The surface we are looking at belongs to a peroxiredoxin from Pseudomonadota. It is mostly helical, with nonpolar side chains alongside several lysines and a few loop aspartates, and the binder that covers it is a nanobody.

Here is the target: MPTKLVVLLANTDPDRPIEVGAPLFQAAVAASMDCEVDVVLTGAPGILMKKGVAEALVLKADSGKTAYDFIKMAKKAGARFLLCAATADLHGLGPDDLIPECDGLAAVTEYVADLMDDNCRVLTF

And here is the starting nanobody: QVQLVESGGGLVQPGGSLRLSCAASGFNTLLYVLTWVRQAPGKGPEWIADIYGNGRTYRDDSTKGRFTISRDNAKNTLYLQMTSLKPEDTALYYCTALSMRTLFQGDNLAYRGPGTQVTVSS

Modelled complex:
């Protein structure tokens, strides 16, 4: 039985609420069910780890919940948030630019090793 | 039918200890955030602690070190271990359950038990 889930945000448009909400919700659900969950952000969606970006993206118009609210809720449920190091470089992000919910940087080689592990499942967005 | 029933309250002297229980039925508690809340007479509700299906907990700083939330998934039961009780801890203590769906969707569909009275008095 797989014990780890990688939720990879690679193709997600960080400006579109429809695309951002579902992966964060699914990460939170998996984490609350005692699954090890890494949310890995690469490419365009990596900007969500920059201070100010996720909090400006409203996901639920009726409640006013933002992408940052979803990140915090997924983090509380137990998900880790990892920003691809190459993506941080492409967005010009240093350590002081990142939200505190970002658990660190990850190299592509590290998360690809996870994806090749029989005990790991992947959802790509 | 979702049901939450608290027990374990009563009269206790200052410095004493109590263990409250919240028996849950009618739902899969793994998909819920379970909480303990208290309400003293004439005051608003005060959140004490949350626990997730995976056992992760979050506590209000004001009771940190004295109150510990836990759960027994096999018994579908939530616990609050209280120590070093003070008269200001006198309140009705109740549990709530908020689904992961409600938490993210913004619906305010939380289940609540009737509560158990804790009185800390000489």
């Amino acid at each position: 039985m797989p014990t780890k889930l990688v939720v990879l945000l690679a193709n997600t448009d960080p400006d579109r609420p429809i695309e951002v909400g579902a992966p964060l919700f699914q990460a939170a659900v998996a984490a609350s069910m005692d699954c090890e969950v890494d949310v890995v952000l690469t490419g365009a969606p990596g900007i969500l780890m920059k201070k100010g970006v996720a909090e400006a993206l409203v996901l639920k118009a009726d409640s006013g919940k933002t992408a940052y609210d979803f990140i915090k809720m997924a983090k509380k449920a137990g998900a880790r948030f990892l920003l691809c190091a190459a993506t941080a470089d492409l967005h010009g992000l240093g350590p002081d630019d990142l939200i505190p919910e970002c658990d660190g940087l990850a190299a592509v080689t590290e998360y690809v090793a996870d994806l090749m592990d029989d005990n790991c499942r992947v959802l790509t967005f | 039918q979702v049901q939450l029933v608290e027990s374990g309250g009563g009269l206790v002297q200052p410095g004493g200890s109590l263990r409250l229980s919240c028996a849950a039925s009618g739902f899969n508690t793994l998909l819920y955030v379970l909480t303990w809340v208290r309400q003293a007479p004439g005051k608003g509700p005060e959140w004490i602690a949350d626990i997730y299906g995976n056992g992760r907990t979050y506590r209000d700083d004001s009771t940190k070190g004295r109150f510990t939330i836990s759960r027994d998934n096999a018994k579908n039961t939530l616990y609050l271990q209280m120590t070093s009780l003070k008269p200001e801890d006198t309140a009705l203590y109740y549990c709530t359950a908020l689904s992961m769906r409600t938490l993210f969707q913004g619906d305010n569909l939380a289940y609540r038990g009737p509560g158990t009275q804790v009185t800390v008095s000489s």

Every structure and every effect on binding here is computed, not measured. Numbering runs sequentially along each chain, without an antibody scheme.

At the start, the nanobody's CDR2 loop lies against target A31, S32, D34 and K76 to G78. CDR3 covers the nonpolar patch around target F25, F70 and M73, and CDR1 touches target M33. We compare each candidate with the parent sequence, meaning the best design so far.

We begin in CDR3 with L103I, which is predicted to impair binding. The leucine rests on target M73, while the isoleucine variant cannot be placed with confidence. The two residues are the same size, so branching next to the backbone may be the difficulty.

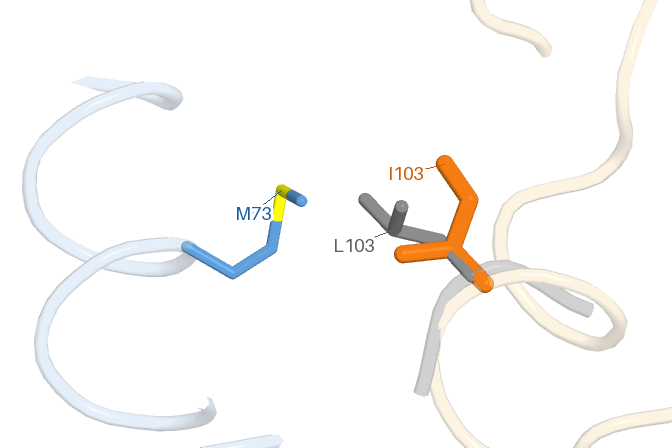
L103I is shown beside target M73, with the old side chain in gray, the new one in orange and the target in blue. Throughout, dashed lines are the polar contacts of just the one model drawn; a bond that most other predictions lack is treated as absent in the text.

In CDR2, Y52N/R56K is also predicted to impair binding. Binder Y52 lies against target K76 and A77, and R56 hydrogen-bonds to the K76 backbone while touching G78. No reliable pose emerges for the variant. Lysine keeps the charge, so charge alone seems insufficient, though either mutation could be responsible.

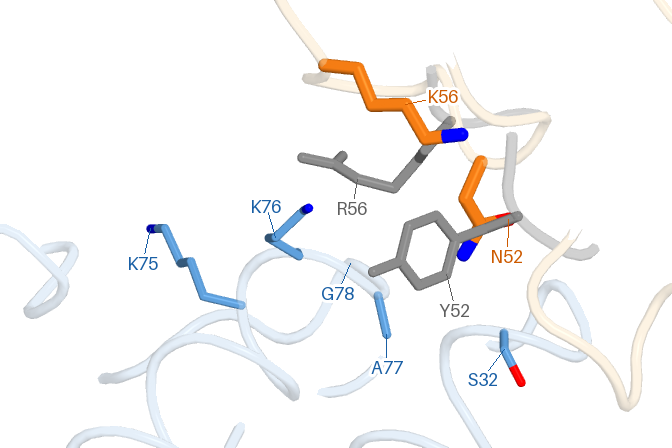
Y52N/R56K is laid onto the parent's pose near target S32 and K75 to G78.

With L30I/F104R, the prediction is impaired binding. Binder L30 only grazes target S32, whereas F104 sits among target F25, A28, F70 and M73. Putting a charge in that greasy patch is a plausible cost, but the new contacts are uncertain and the mutations come together.

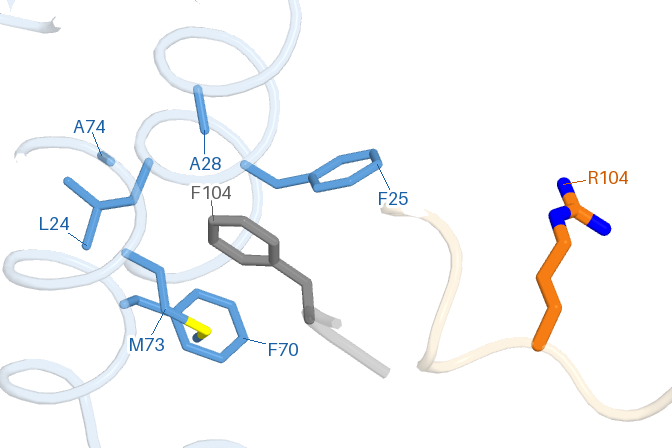
F104R is overlaid on the parent's pose among target L24, F25, A28, F70, M73 and A74.

N54Y, in CDR2, is predicted to impair binding. The asparagine hydrogen-bonds to the backbone of target A31 and A77 and nestles against S32 and D34. Tyrosine gives no dependable pose, and is probably too large to bridge the two helices in the same way.

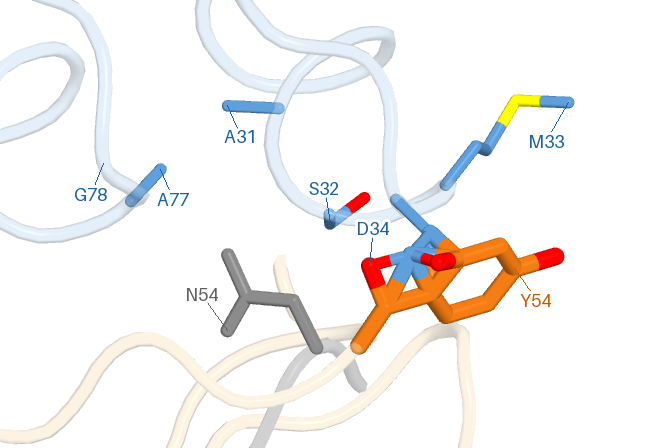
N54Y appears with target A31 to D34, A77 and G78.

Next comes Y52Q/R56L, and modelled binding is impaired. Glutamine removes the ring that lies on target K76 and A77, and a leucine side chain cannot hydrogen-bond to the K76 backbone as arginine does. Either loss might explain why this candidate finds no clear position.

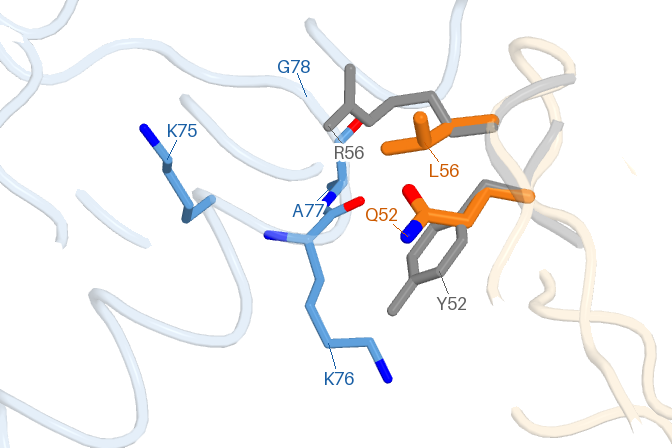
Y52Q/R56L is superimposed on the parent's pose beside target K75 to G78.

The pair R56S/Y58E is predicted to impair binding too. Both original side chains hydrogen-bond to the backbone of target K76. We have no trustworthy view of the replacements, but serine likely falls short, and charged glutamate cannot donate a hydrogen bond, however attractive the nearby lysines look.

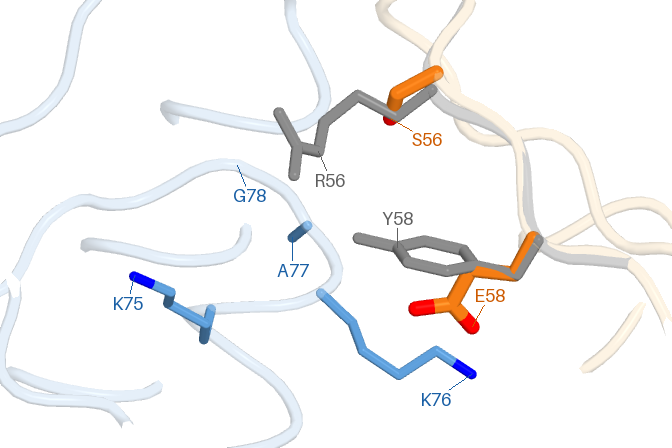
R56S/Y58E is set on the parent's pose with target K75 to G78.

Back in CDR3, L103M impairs predicted binding. Methionine is still nonpolar, yet leucine's contact with target M73 gives way to an uncertain pose. Taken with isoleucine, this suggests that the position depends on shape as well as hydrophobicity.

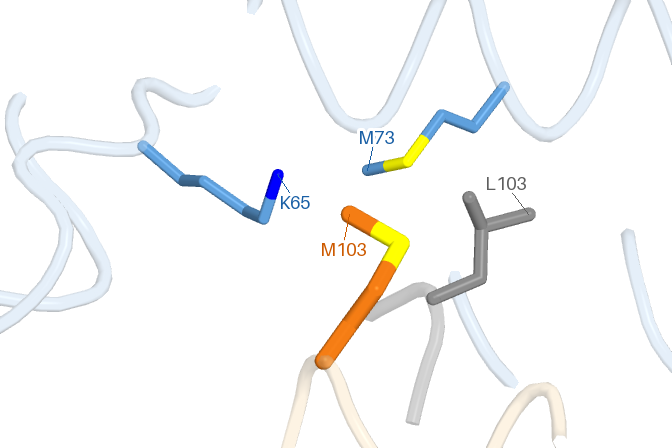
L103M is laid onto the parent's pose next to target K65 and M73.

F104K, on its own, is predicted to impair binding. A flexible, charged chain replaces the ring between target F25, A28, F70 and M73, and the complex cannot be modelled confidently. This isolates the position and supports our inference that the patch disfavors a positive charge.

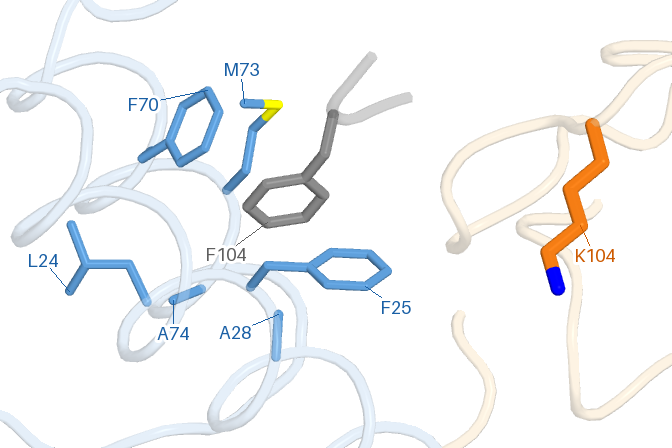
F104K is overlaid on the parent's pose amid target L24, F25, A28, F70, M73 and A74.

For S99P/L109E, the models predict impaired binding. Neither CDR3 residue steadily touches the target in the parent sequence, and the variant's placement is unclear, so contacts do not explain this result. A change in loop shape is one possibility.

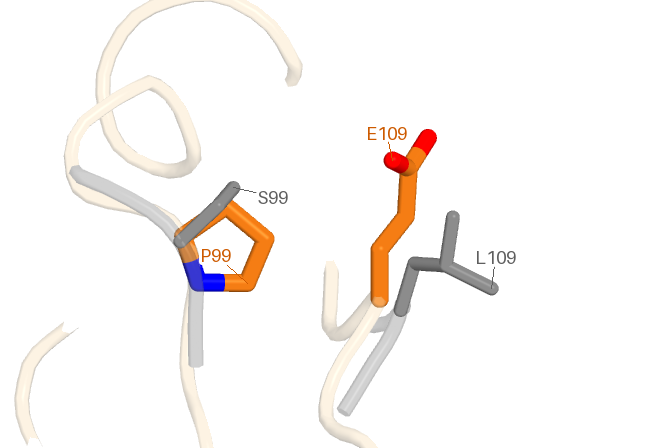
S99P/L109E is shown with no target residue close enough to draw.

G53L/R56E is predicted to impair binding. Binder G53 just brushes target S32, where leucine may crowd the loop. Glutamate reverses the charge at 56 and removes the group that bonds to the target K76 backbone. The pose is unreliable, and we cannot apportion the blame.

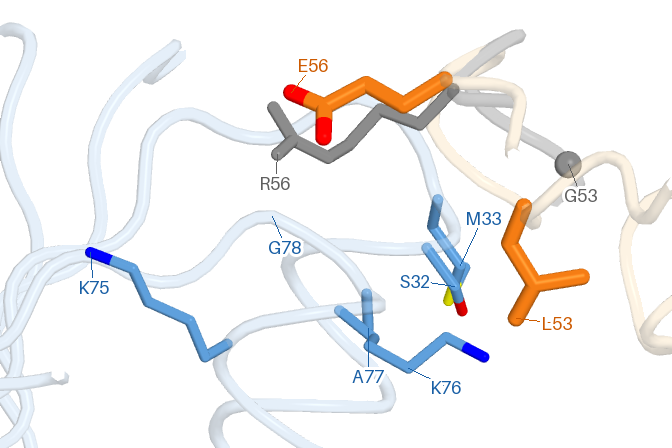
G53L/R56E is placed on the parent's pose near target S32, M33 and K75 to G78.

M100L, in CDR3, is predicted to improve binding. Methionine lies against target A28 and S32, while leucine settles on V29. Elsewhere, binder R101 gains contact with target F25, and binder Q105 loses its hydrogen bond to target K60. The shorter, branched side chain may fit this helix more snugly. M100L enters the parent sequence.

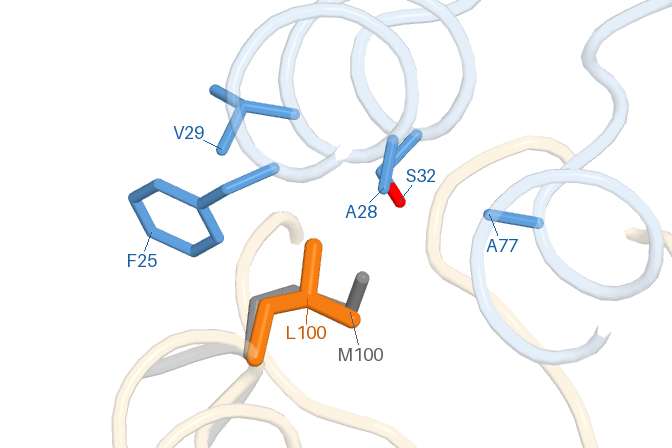
M100L appears with target F25, A28, V29, S32 and A77.

On that background, T102E improves predicted binding. Neither threonine nor glutamate makes a lasting target contact, so there is no direct explanation. Binder Q105 does gain a backbone hydrogen bond to target S63, which may reflect a shift in the loop. We carry T102E forward with M100L.

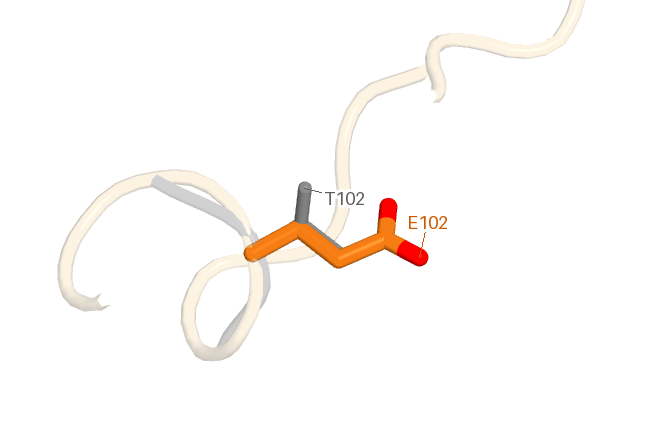
T102E is shown with no target residue within drawing range.

Now L100Y, which is predicted to impair binding severely. Leucine's fit against target V29 is replaced by no credible pose. Since methionine is accommodated and leucine preferred, the likely problem is too little room for an aromatic ring.

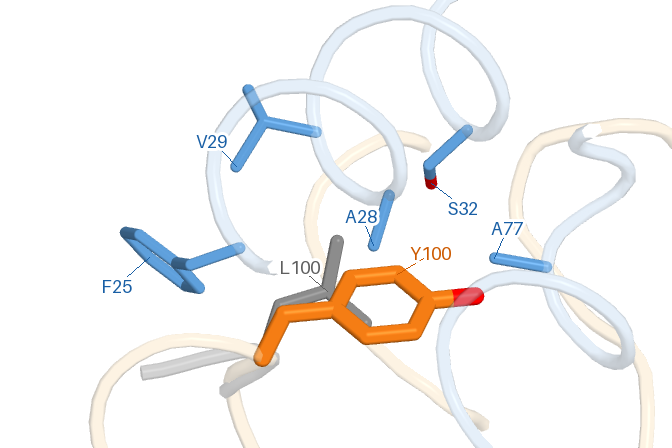
L100Y is laid onto the parent's pose beside target F25, A28, V29, S32 and A77.

Y52L/N54D is likewise predicted to impair binding greatly. Leucine removes the ring on target K76 and A77. Aspartate lacks the amide that donates hydrogen bonds to the target A31 and A77 backbone, and would bring negative charge near target D34. With the variant's position unresolved, these remain possible causes that we cannot separate.

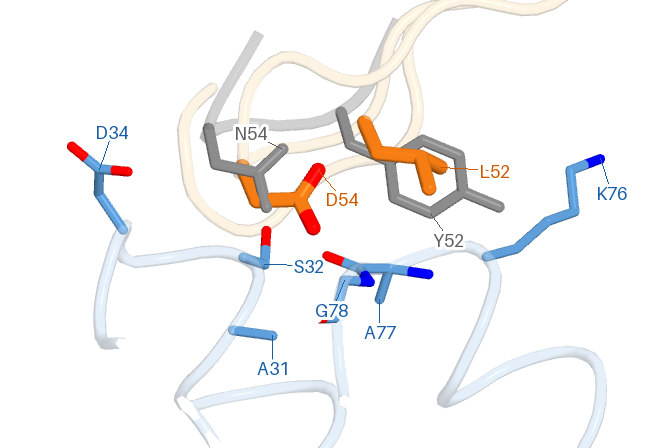
Y52L/N54D is overlaid on the parent's pose with target A31, S32, D34 and K76 to G78.

With L30R/Q105F, binding is predicted to improve. Binder L30, by now making a backbone hydrogen bond to target S32, becomes an arginine that forms a salt bridge with D34. Binder Q105, which touches target K60 and bonds to S63, becomes a phenylalanine lying against F25 and F70, with a backbone hydrogen bond to K60. Nearby, binder F104 reaches target L24, and binder L103 and G106 gain backbone hydrogen bonds to target K65. Charge pairing and fuller nonpolar coverage may both contribute, and both mutations join the parent sequence.

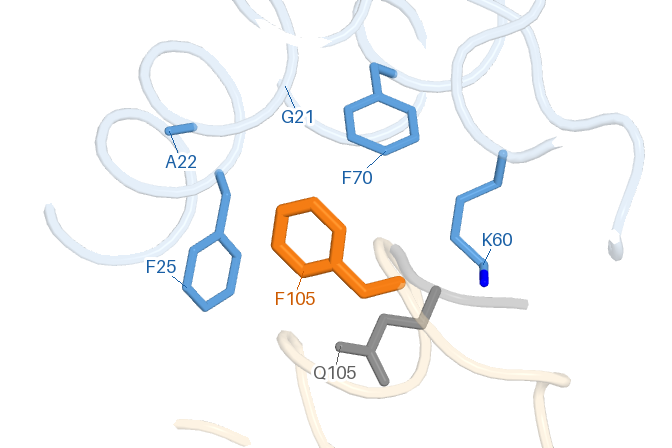
Q105F appears with target G21, A22, F25, K60 and F70.

R30L/L100S brings a large predicted impairment of binding. It removes the arginine paired with target D34 and the leucine resting on V29, leaving no convincing pose. Earlier parents tolerate L30, which casts suspicion on the small, polar serine, but this candidate does not isolate it.

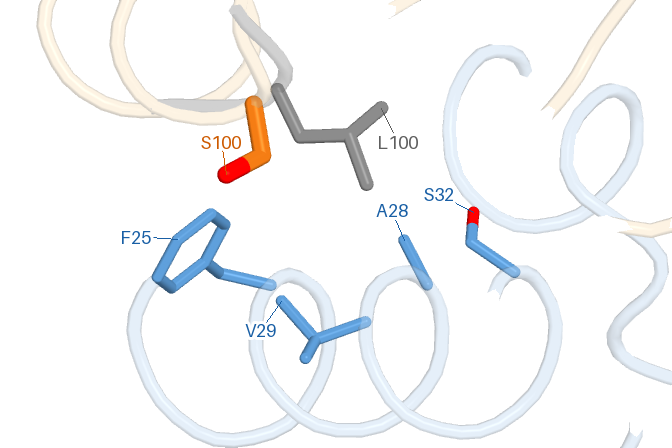
L100S is set on the parent's pose near target F25, A28, V29 and S32.

The best design overall is therefore L30R/M100L/T102E/Q105F. It is predicted to bind far better than the start, with moderate confidence in the modelled interface.

Its sequence is: QVQLVESGGGLVQPGGSLRLSCAASGFNTRLYVLTWVRQAPGKGPEWIADIYGNGRTYRDDSTKGRFTISRDNAKNTLYLQMTSLKPEDTALYYCTALSLRELFFGDNLAYRGPGTQVTVSS

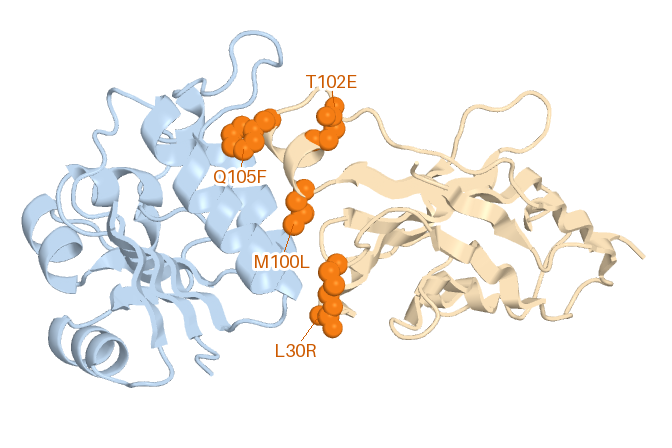
The final complex shows the target in pale blue and the binder in pale orange, with side chains that differ from the start as orange spheres.

So what does this target want from a binder? Over its nonpolar patch, the predictions favor well-fitted hydrophobic side chains in CDR3: leucine at 100 on target V29, leucine at 103 on M73, and phenylalanines at 104 and 105 against F25 and F70. At the polar edge they favor arginine at binder position 30, opposite target D34, although R30 and F105 are supported only as a pair. Glutamate at 102 is favored without a steady contact.

In CDR2, they favor keeping Y52 against target K76 and A77, and N54, R56 and Y58 as hydrogen-bond partners for the target backbone, with only N54 tested alone. Binder D50 also pairs with target K76, and binder L31 touches M33, but neither is varied.

The predictions argue against a positive charge at 104, tyrosine at 54 or 100, and stripping CDR2 of its rings and hydrogen-bond donors. At 103, even close relatives of leucine are disfavored.